# Fitting a nanobody to the helical surface of PhoH

The nanobody in this tutorial covers a largely helical surface of Acinetobacter phosphate starvation-inducible protein PhoH, where positively charged arginines lie among leucine and methionine side chains. Every structure and outcome here is computed, and nothing about binding has been measured.

The target sequence, which may be one domain of PhoH: MTAAIRRTVAFPGISVERLKSMLGAYNGHLKQIEQRLDVNISHRGDSFYIDGELEAVERAEGLLQRLRMQKPNSLNKSVPIRLRFI

The starting nanobody: EVQLAESGGGLVEPGGSLRLSCAASGRVDSNTELGWGRQAPGKQRELVATIASDGDANYVDSVKGRFTISRDNAKNTVYLQMNSLKPEDTAVYYCNAYDTSEDPDAPPSWGQGTQVTVSS

Here is the predicted structure of the unmutated complex.
């Protein structure tokens, strides 16, 4: 892998509460995605910027969209991001 | 692997209703989350609603109260009842299956899509 791409994933109209739940404490959910998939994720407002190899970026985008869908606190501690990690 | 076949799209006037159906076949079990996404012209595909095998449903805010996802596990079929349709709901709607029980990084499967057009 020698070329990185950047993909923007926007969630227009997302509430502050949903965004906080999605990120987890200290952006813990984003850090897990970055480590597992070898991508860099930054965010500003309701937009996320994912840098990495194409396949990894596509998987990360899918995980972000599913995190957005999960109810707050339904991400229990035994399965913190069930849809993307063991 | 999962095969997905959508049906039920069409042209409808604002305020109208449509019901989408998706037949899922192949490896579909209690670990498979089914759902619907949509892609409007010029926009990214977004998830709209998901439903777990136990019936637990989630929706994006823009469709809550208007759309209802349901699932018939005996038929491996997922439905999206869309009421009070608005022009901004116009999109290609895709059926979706997601299962990370064997591969935690598995991407979702998507169907071929069915067009929904809300226009007067």
């Amino acid at each position: 892998m020698t070329a990185a791409i950047r993909r923007t994933v926007a969630f227009p109209g997302i509430s502050v509460e949903r965004l906080k739940s999605m990120l987890g404490a200290y952006n813990g959910h984003l850090k897990q995605i970055e480590q597992r998939l070898d991508v860099n994720i930054s965010h500003r407002g309701d937009s996320f910027y994912i840098d990495g190899e194409l396949e990894a970026v596509e998987r990360a985008e899918g995980l972000l969209q599913r995190l957005r869908m999960q109810k707050p606190n339904s991400l229990n501690k035994s399965v913190p991001i069930r849809l993307r990690f063991i | 692997e999962v095969q997905l076949a959508e049906s039920g799209g069409g042209l409808v006037e604002p305020g109208g209703s449509l019901r989408l159906s998706c037949a899922a076949s192949g490896r579909v079990d209690s670990n498979t989350e089914l759902g619907w996404g949509r892609q409007a012209p010029g926009k990214q595909r977004e998830l709209v609603a998901t439903i777990a095998s136990d019936g637990d449903a989630n929706y994006v805010d823009s469709v809550k109260g208007r759309f209802t996802i349901s699932r018939d596990n005996a038929k491996n079929t997922v439905y999206l009842q869309m009421n009070s349709l608005k022009p901004e709901d116009t999109a290609v709607y895709y059926c979706n299956a997601y299962d990370t029980s064997e591969d935690p990084d598995a991407p979702p499967s998507w169907g071929q899509g069915t067009q929904v057009t809300v226009s007067s």

The binder has 120 residues, numbered sequentially rather than by an antibody scheme. It meets the target through its framework and its variable loops, CDR1, CDR2 and CDR3. Each variant makes one or more swaps in the best design so far and is compared with that design.

## CDR2 and CDR3 along the helices

Q: Binder Asn58 rests on target Met69 and Lys71, while binder Asn96 and Tyr98 meet target Arg66. Binder Asp105 forms a salt bridge with target Arg36. What does Asn58Asp/Asn96Leu/Tyr98Lys/Asp105Glu do?

A: It scores below the starting design and cannot be placed reliably. Leucine's side chain cannot replace Asn96's hydrogen bond, and lysine may repel target Arg66, but no single swap can be blamed.

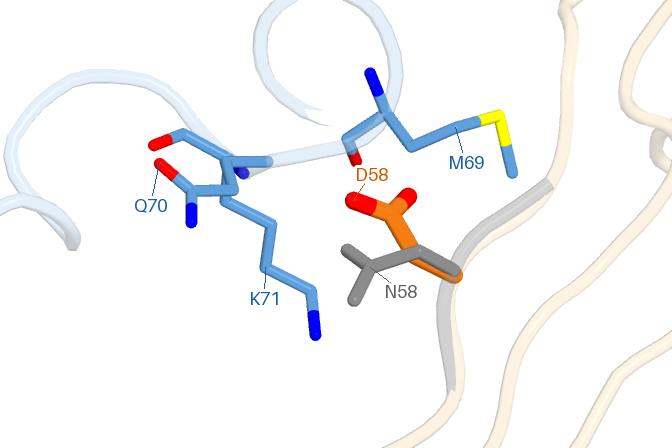
Asn58Asp is overlaid on the earlier pose, with the old side chain gray, the new one orange, and target Met69, Gln70 and Lys71 blue. Each close-up shows one of several predicted models, with close polar atoms joined by dashes; only those that persist from model to model count as bonds in the text.

Q: Binder Asn96 hydrogen-bonds to target Arg66, and binder Tyr98 lies against the same arginine. How does Asn96Gln/Tyr98Glu fare?

A: It scores about level, so the starting design stays. Glu98 forms salt bridges with target Arg66 and Arg84, but Gln96 only grazes Arg66, and binder Asp105 loses its bridge to target Arg36. Gains and losses may cancel.

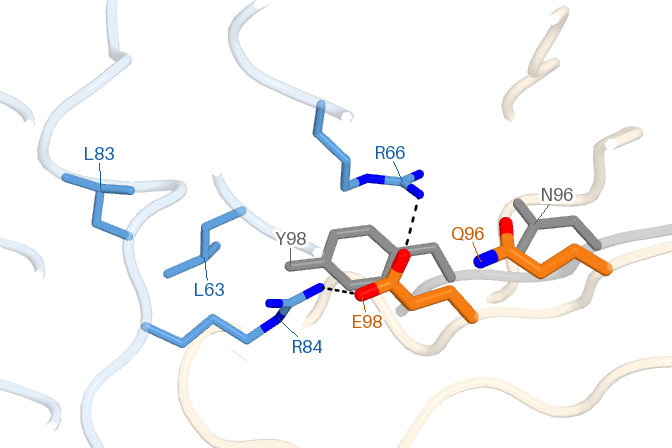
Asn96Gln/Tyr98Glu appears with target Leu63, Arg66, Leu83 and Arg84.

Q: Target Lys71 pairs with binder Asp56 and hydrogen-bonds to the backbone of binder Ala57. Binder Asn31 has no stable partner, and Tyr98 touches target Arg66. What follows from Asn31Leu/Asp56Tyr/Ala57Val/Tyr98Pro?

A: The variant is a poorer predicted binder, with an uncertain position on the target. Removing the charge opposite target Lys71 could contribute, as could proline's restriction of the CDR3 backbone.

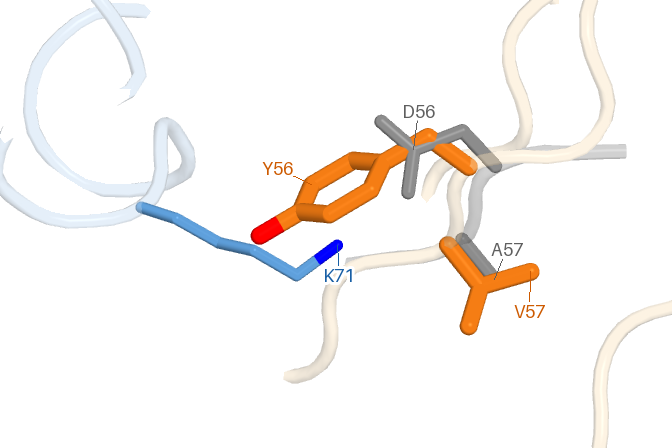
Asp56Tyr/Ala57Val is overlaid on the earlier pose beside target Lys71.

Q: Binder Pro104 and Asp105 both contact target Arg36, binder Asn58 touches target Met69 and Lys71, and binder Thr100 makes no lasting contact. How does Asn58Tyr/Thr100Val/Pro104Met/Asp105Trp compare?

A: It scores below the starting design. No dependable pose emerges, so contacts cannot explain the result, though the added bulk may be hard to accommodate.

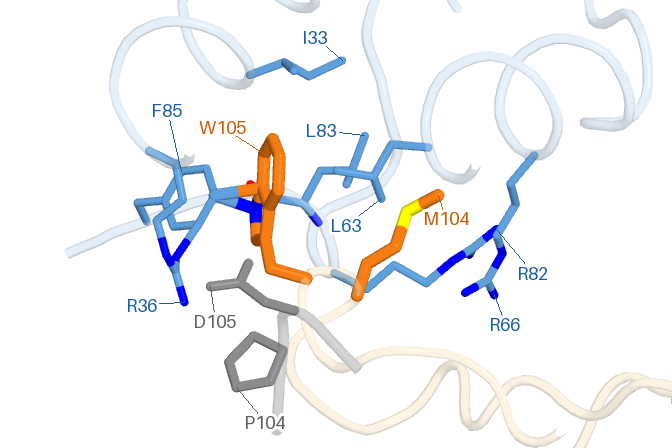
Pro104Met/Asp105Trp is shown with target residues including Ile33, Arg36, Leu63 and Phe85.

Q: Binder Pro107, in CDR3, sits against target Arg59. What happens with Pro107Leu alone?

A: The modelled interface improves, and the swap is carried forward. The binder shifts, placing Leu107 against target Glu55. Binder Gln44 and Tyr98 gain hydrogen bonds to the target backbone at Thr8 and Arg59, respectively, and binder Asp61 pairs with target Arg18. Binder Pro104 leaves target Arg36 and Ile86. Replacing a rigid proline may let the whole nanobody settle differently.

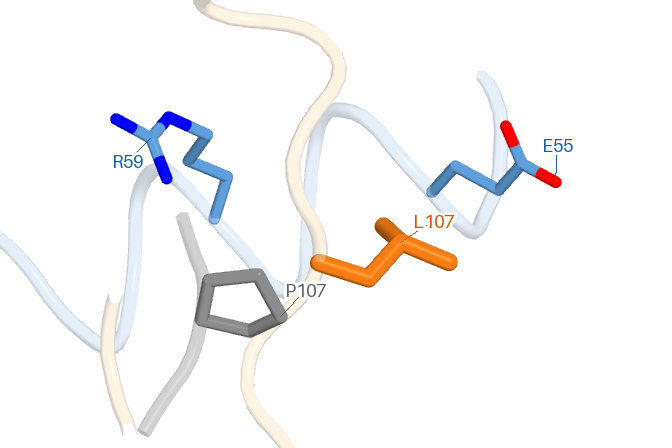
Pro107Leu appears with target Glu55 and Arg59.

Q: Binder Tyr98 now also lies on target Gly62 and Leu63, and binder Asn58 on target Met69. Binder Asp54 lacks a steady partner, and Pro104 just brushes target Arg59. What comes of Asp54Gly/Asn58Trp/Tyr98Phe/Pro104Phe?

A: This variant scores far below the best design so far, and its placement is unresolved. Tryptophan may be too large for position 58, but the effects cannot be separated.

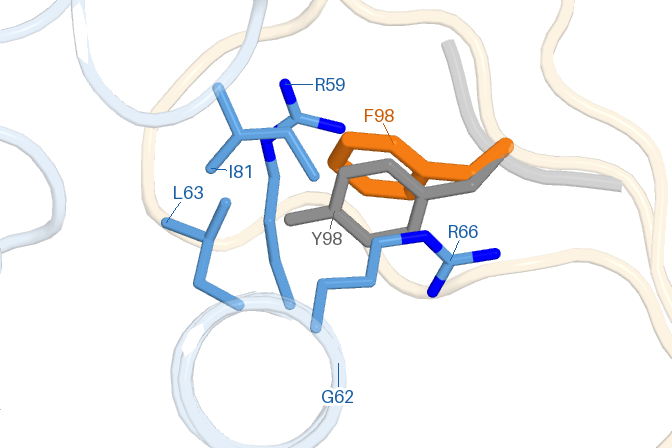
Tyr98Phe is overlaid on the earlier pose near target Arg59, Gly62, Leu63 and Arg66.

## Opposite target Lys71 and Arg59

Q: In the shifted pose, binder Ala57 of CDR2 scarcely reaches target Lys71. What does Ala57Tyr change?

A: The variant scores about the same and is not kept. Tyr57 hydrogen-bonds to target Lys71 through its backbone, and binder Glu102 meets target Arg36. A backbone bond needs no aromatic ring, so the larger side chain may add little here.

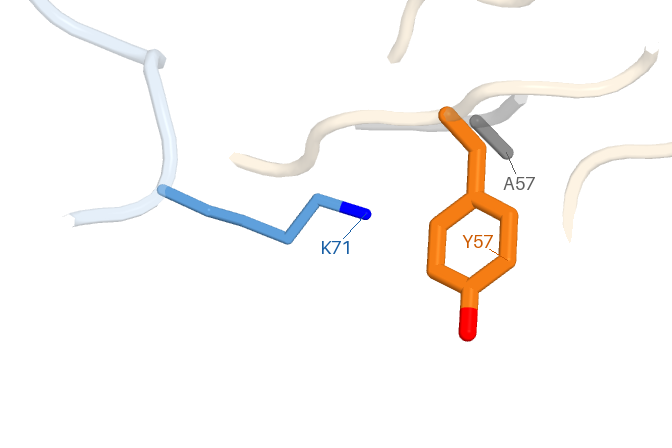
Ala57Tyr is shown beside target Lys71.

Q: Binder Ala57 again starts out grazing target Lys71. In CDR3, Asp103 skims target Arg59, the backbone of binder Ala106 bonds to that arginine, and binder Asp105 has no stable contact. How does Ala57Tyr/Asp103Ser/Asp105Ser/Ala106Tyr do?

A: It is a better predicted binder, and all four swaps are kept. Tyr106 retains the backbone bond to target Arg59, while binder Tyr57 and Asn58 hydrogen-bond with target Lys71. Since Ala57Tyr alone is neutral, the CDR3 swaps probably contribute, perhaps together with it. Their contacts do not reveal how.

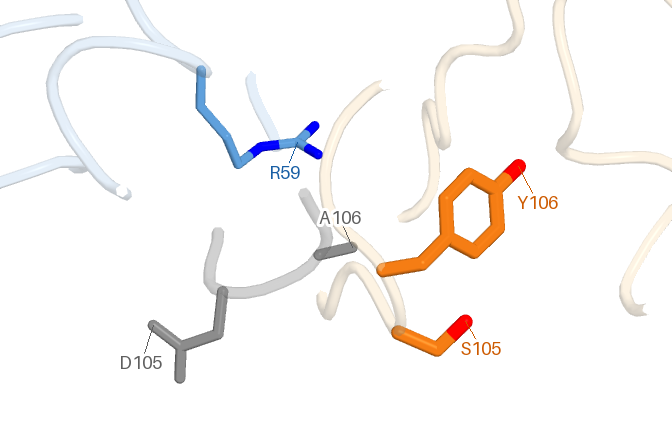
Asp105Ser/Ala106Tyr appears with target Arg59.

## Around target Arg66

Q: Target Arg66 forms a salt bridge with binder Glu33 and a hydrogen bond with binder Asn96. The backbone of binder Asp99 bonds to target Arg59, and binder Ser101 brushes target Ile86. What does Glu33Gly/Asn96Gly/Asp99Ile/Ser101Thr do?

A: The modelled interface deteriorates sharply, leaving no trustworthy pose. The glycines remove side chains that hold target Arg66 and may also loosen the binder's fold, though the other swaps could share the blame.

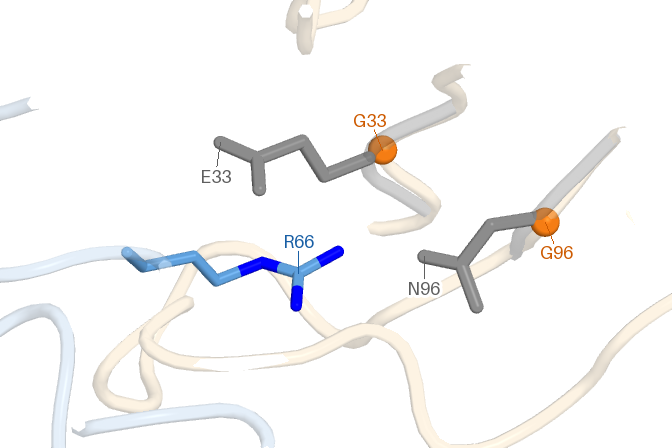
Glu33Gly/Asn96Gly is overlaid on the earlier pose around target Arg66.

Q: Binder Tyr98 hydrogen-bonds to the backbone of target Arg59 and lies along target Gly62, Leu63 and Arg66. Binder Pro108 only skims target Glu58 and Arg59. Where does Tyr98Phe/Pro108Glu land?

A: It scores above the best design so far and replaces it. Phe98 gives up the hydrogen bond but stays against target Leu63 and Arg66, and Glu108 forms a salt bridge with that arginine. Binder Tyr106 gains packing against target Arg36, Leu37 and Arg59, while binder Leu107 leaves target Glu55. Arginine offers both a charged tip and a surface to pack against, so an acid and a ring plausibly suit it, although neither swap is tested alone.

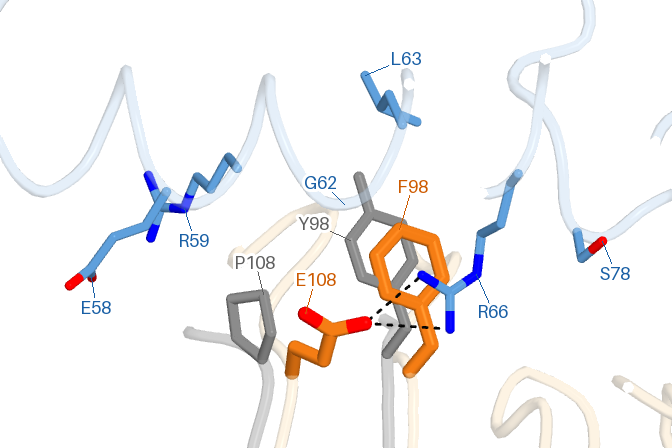
Tyr98Phe/Pro108Glu is shown with target residues including Glu58, Arg59, Leu63 and Arg66.

Q: Binder Phe98 rests on target Leu63 and Arg66, while binder Ser103 has no regular partner. What is the effect of Phe98Lys/Ser103Asp?

A: The result is a poorer predicted binder. Lys98 still touches target Arg66 but brings a positive charge close to it, and binder Tyr106 loses target Leu63. Asp103 finds no partner either, making repulsion at position 98 the likelier cause.

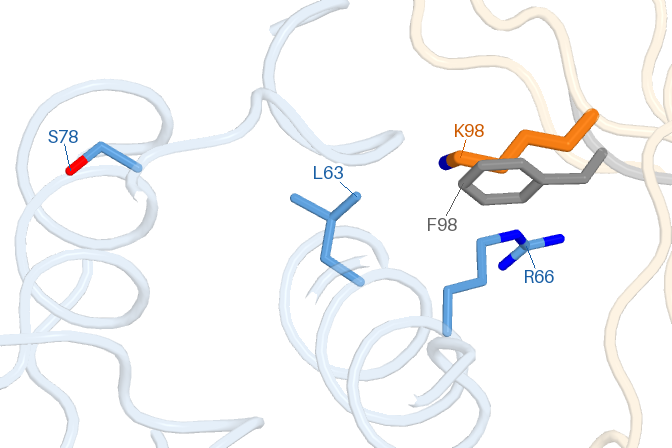
Phe98Lys appears with target Leu63, Arg66 and Ser78.

Q: Binder Glu102 also lacks a steady contact. Starting again with binder Phe98 against target Leu63 and Arg66, how does Phe98Lys/Glu102Arg fare?

A: It falls far below the best design so far, with no reliable placement. Both swaps make CDR3 more positive, which probably suits this arginine-rich surface poorly.

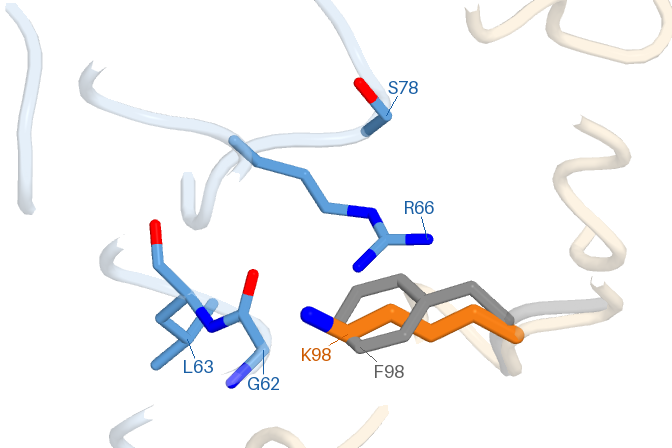
Phe98Lys is overlaid on the earlier pose near target Gly62, Leu63, Arg66 and Ser78.

Q: What if Phe98Lys is the only swap, replacing the ring beside target Leu63 and Arg66?

A: The modelled interface deteriorates. Lys98 sits near the like charge of target Arg66, and binder Tyr106 loses target Arg36, Leu37 and Leu63. Lysine alone is therefore enough to do harm, probably through repulsion and disturbed packing. The steeper fall in the previous variant suggests that Glu102Arg adds a cost.

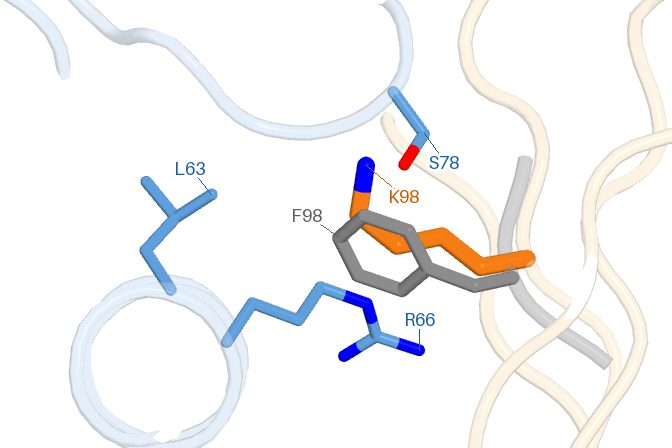
The single swap Phe98Lys is shown with target Leu63, Arg66 and Ser78.

Q: From CDR1, binder Glu33 makes a salt bridge with target Arg66. How does Glu33Thr compare?

A: It scores below the best design so far. Thr33 touches target Ser78 instead. Short and uncharged, threonine cannot keep the salt bridge, and the new contact apparently does not make up for it.

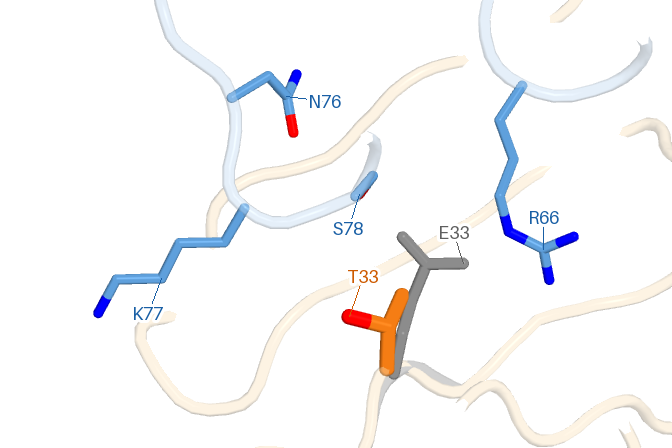
Glu33Thr appears with target Arg66, Asn76, Lys77 and Ser78.

## CDR2 beside target Met69 and Lys71

Q: Binder Asn58 lies against target Met69 and Lys71 and hydrogen-bonds to the lysine's backbone. What happens with Asn58Leu?

A: This is a far poorer predicted binder. Leu58 touches target Met69, Gln70, Lys71 and Arg82, but its side chain cannot hydrogen-bond, and binder Tyr57 also loses its backbone bond to target Lys71. Broader contact seems a poor substitute for well-placed polar bonds here.

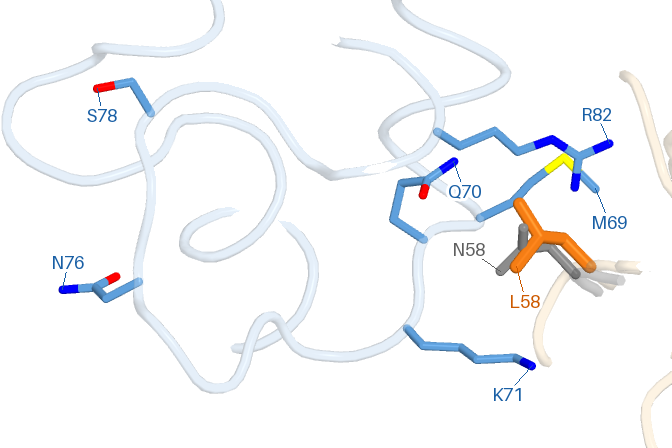
Asn58Leu is shown with target residues including Met69, Gln70, Lys71 and Arg82.

Q: Binder Tyr57 and Asn58 both hold target Lys71, binder Phe98 covers target Leu63 and Arg66, and the backbone of binder Ser105 bonds to target Arg59. What does Tyr57Ser/Asn58Met/Phe98Met/Ser105Asn bring?

A: The variant scores below the best design so far. Met98 and Asn105 largely preserve the old contacts, but Ser57 has no stable partner, and Met58 rests on target Met69 and Gln70. Losing their hold on target Lys71 is a plausible cause, though it is not isolated.

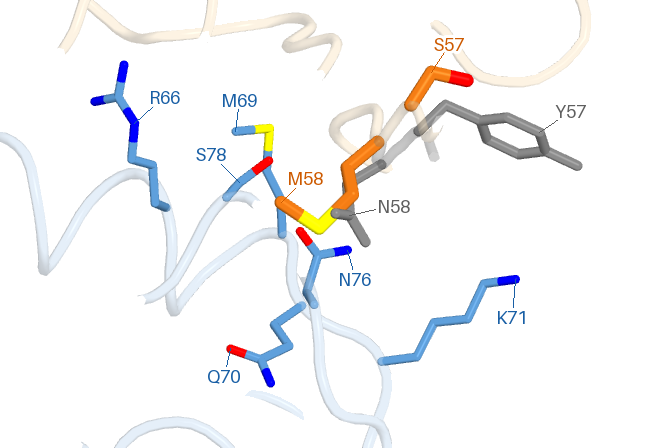
Tyr57Ser/Asn58Met appears with target residues including Met69, Gln70 and Lys71.

## The whole interface

The best design overall carries Ala57Tyr/Tyr98Phe/Asp103Ser/Asp105Ser/Ala106Tyr/Pro107Leu/Pro108Glu. It scores far above the start, and its interface is predicted with moderate confidence.

Its sequence: EVQLAESGGGLVEPGGSLRLSCAASGRVDSNTELGWGRQAPGKQRELVATIASDGDYNYVDSVKGRFTISRDNAKNTVYLQMNSLKPEDTAVYYCNAFDTSESPSYLESWGQGTQVTVSS

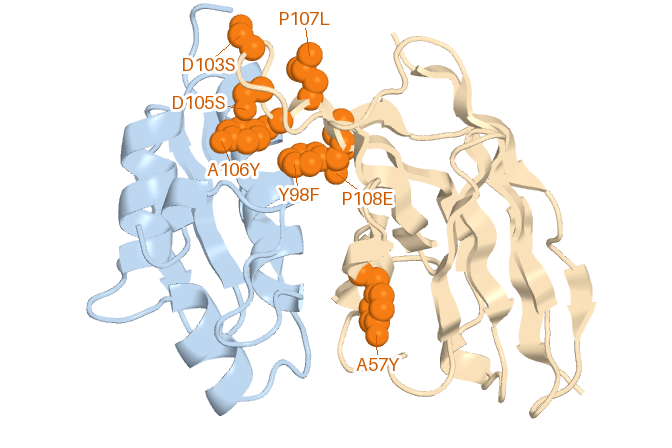
The final complex shows the target in pale blue and the binder in pale orange, with side chains that differ from the start as orange spheres.

The predictions favor a binder that surrounds target Arg66 with acids at positions 33 and 108, a hydrogen-bonding asparagine at 96, and an aromatic ring at 98 that also meets target Leu63. At target Lys71, they favor Asn58's bond to the backbone, accompanied by binder Asp56 and Tyr57. Further along CDR3, they favor leucine over proline at 107, with Tyr106 lying across target Arg36, Leu37, Arg59 and Leu63. Single swaps support the choices at 33, 58, 98 and 107, while the rest are inferred from combinations and contacts.

The framework contributes too, though no swap tests it. Binder Leu47 and Val60 cover target Met69, and binder Glu46 and Asp61 pair with target Arg68 and Arg18, respectively.

The predictions disfavor positive charge at binder position 98 and probably 102, loss of the acid at 33, and trading Asn58's hydrogen bond for hydrophobic contact. Acids appear most useful where they meet a positive partner directly, since the best design does without the unpaired aspartates at 103 and 105.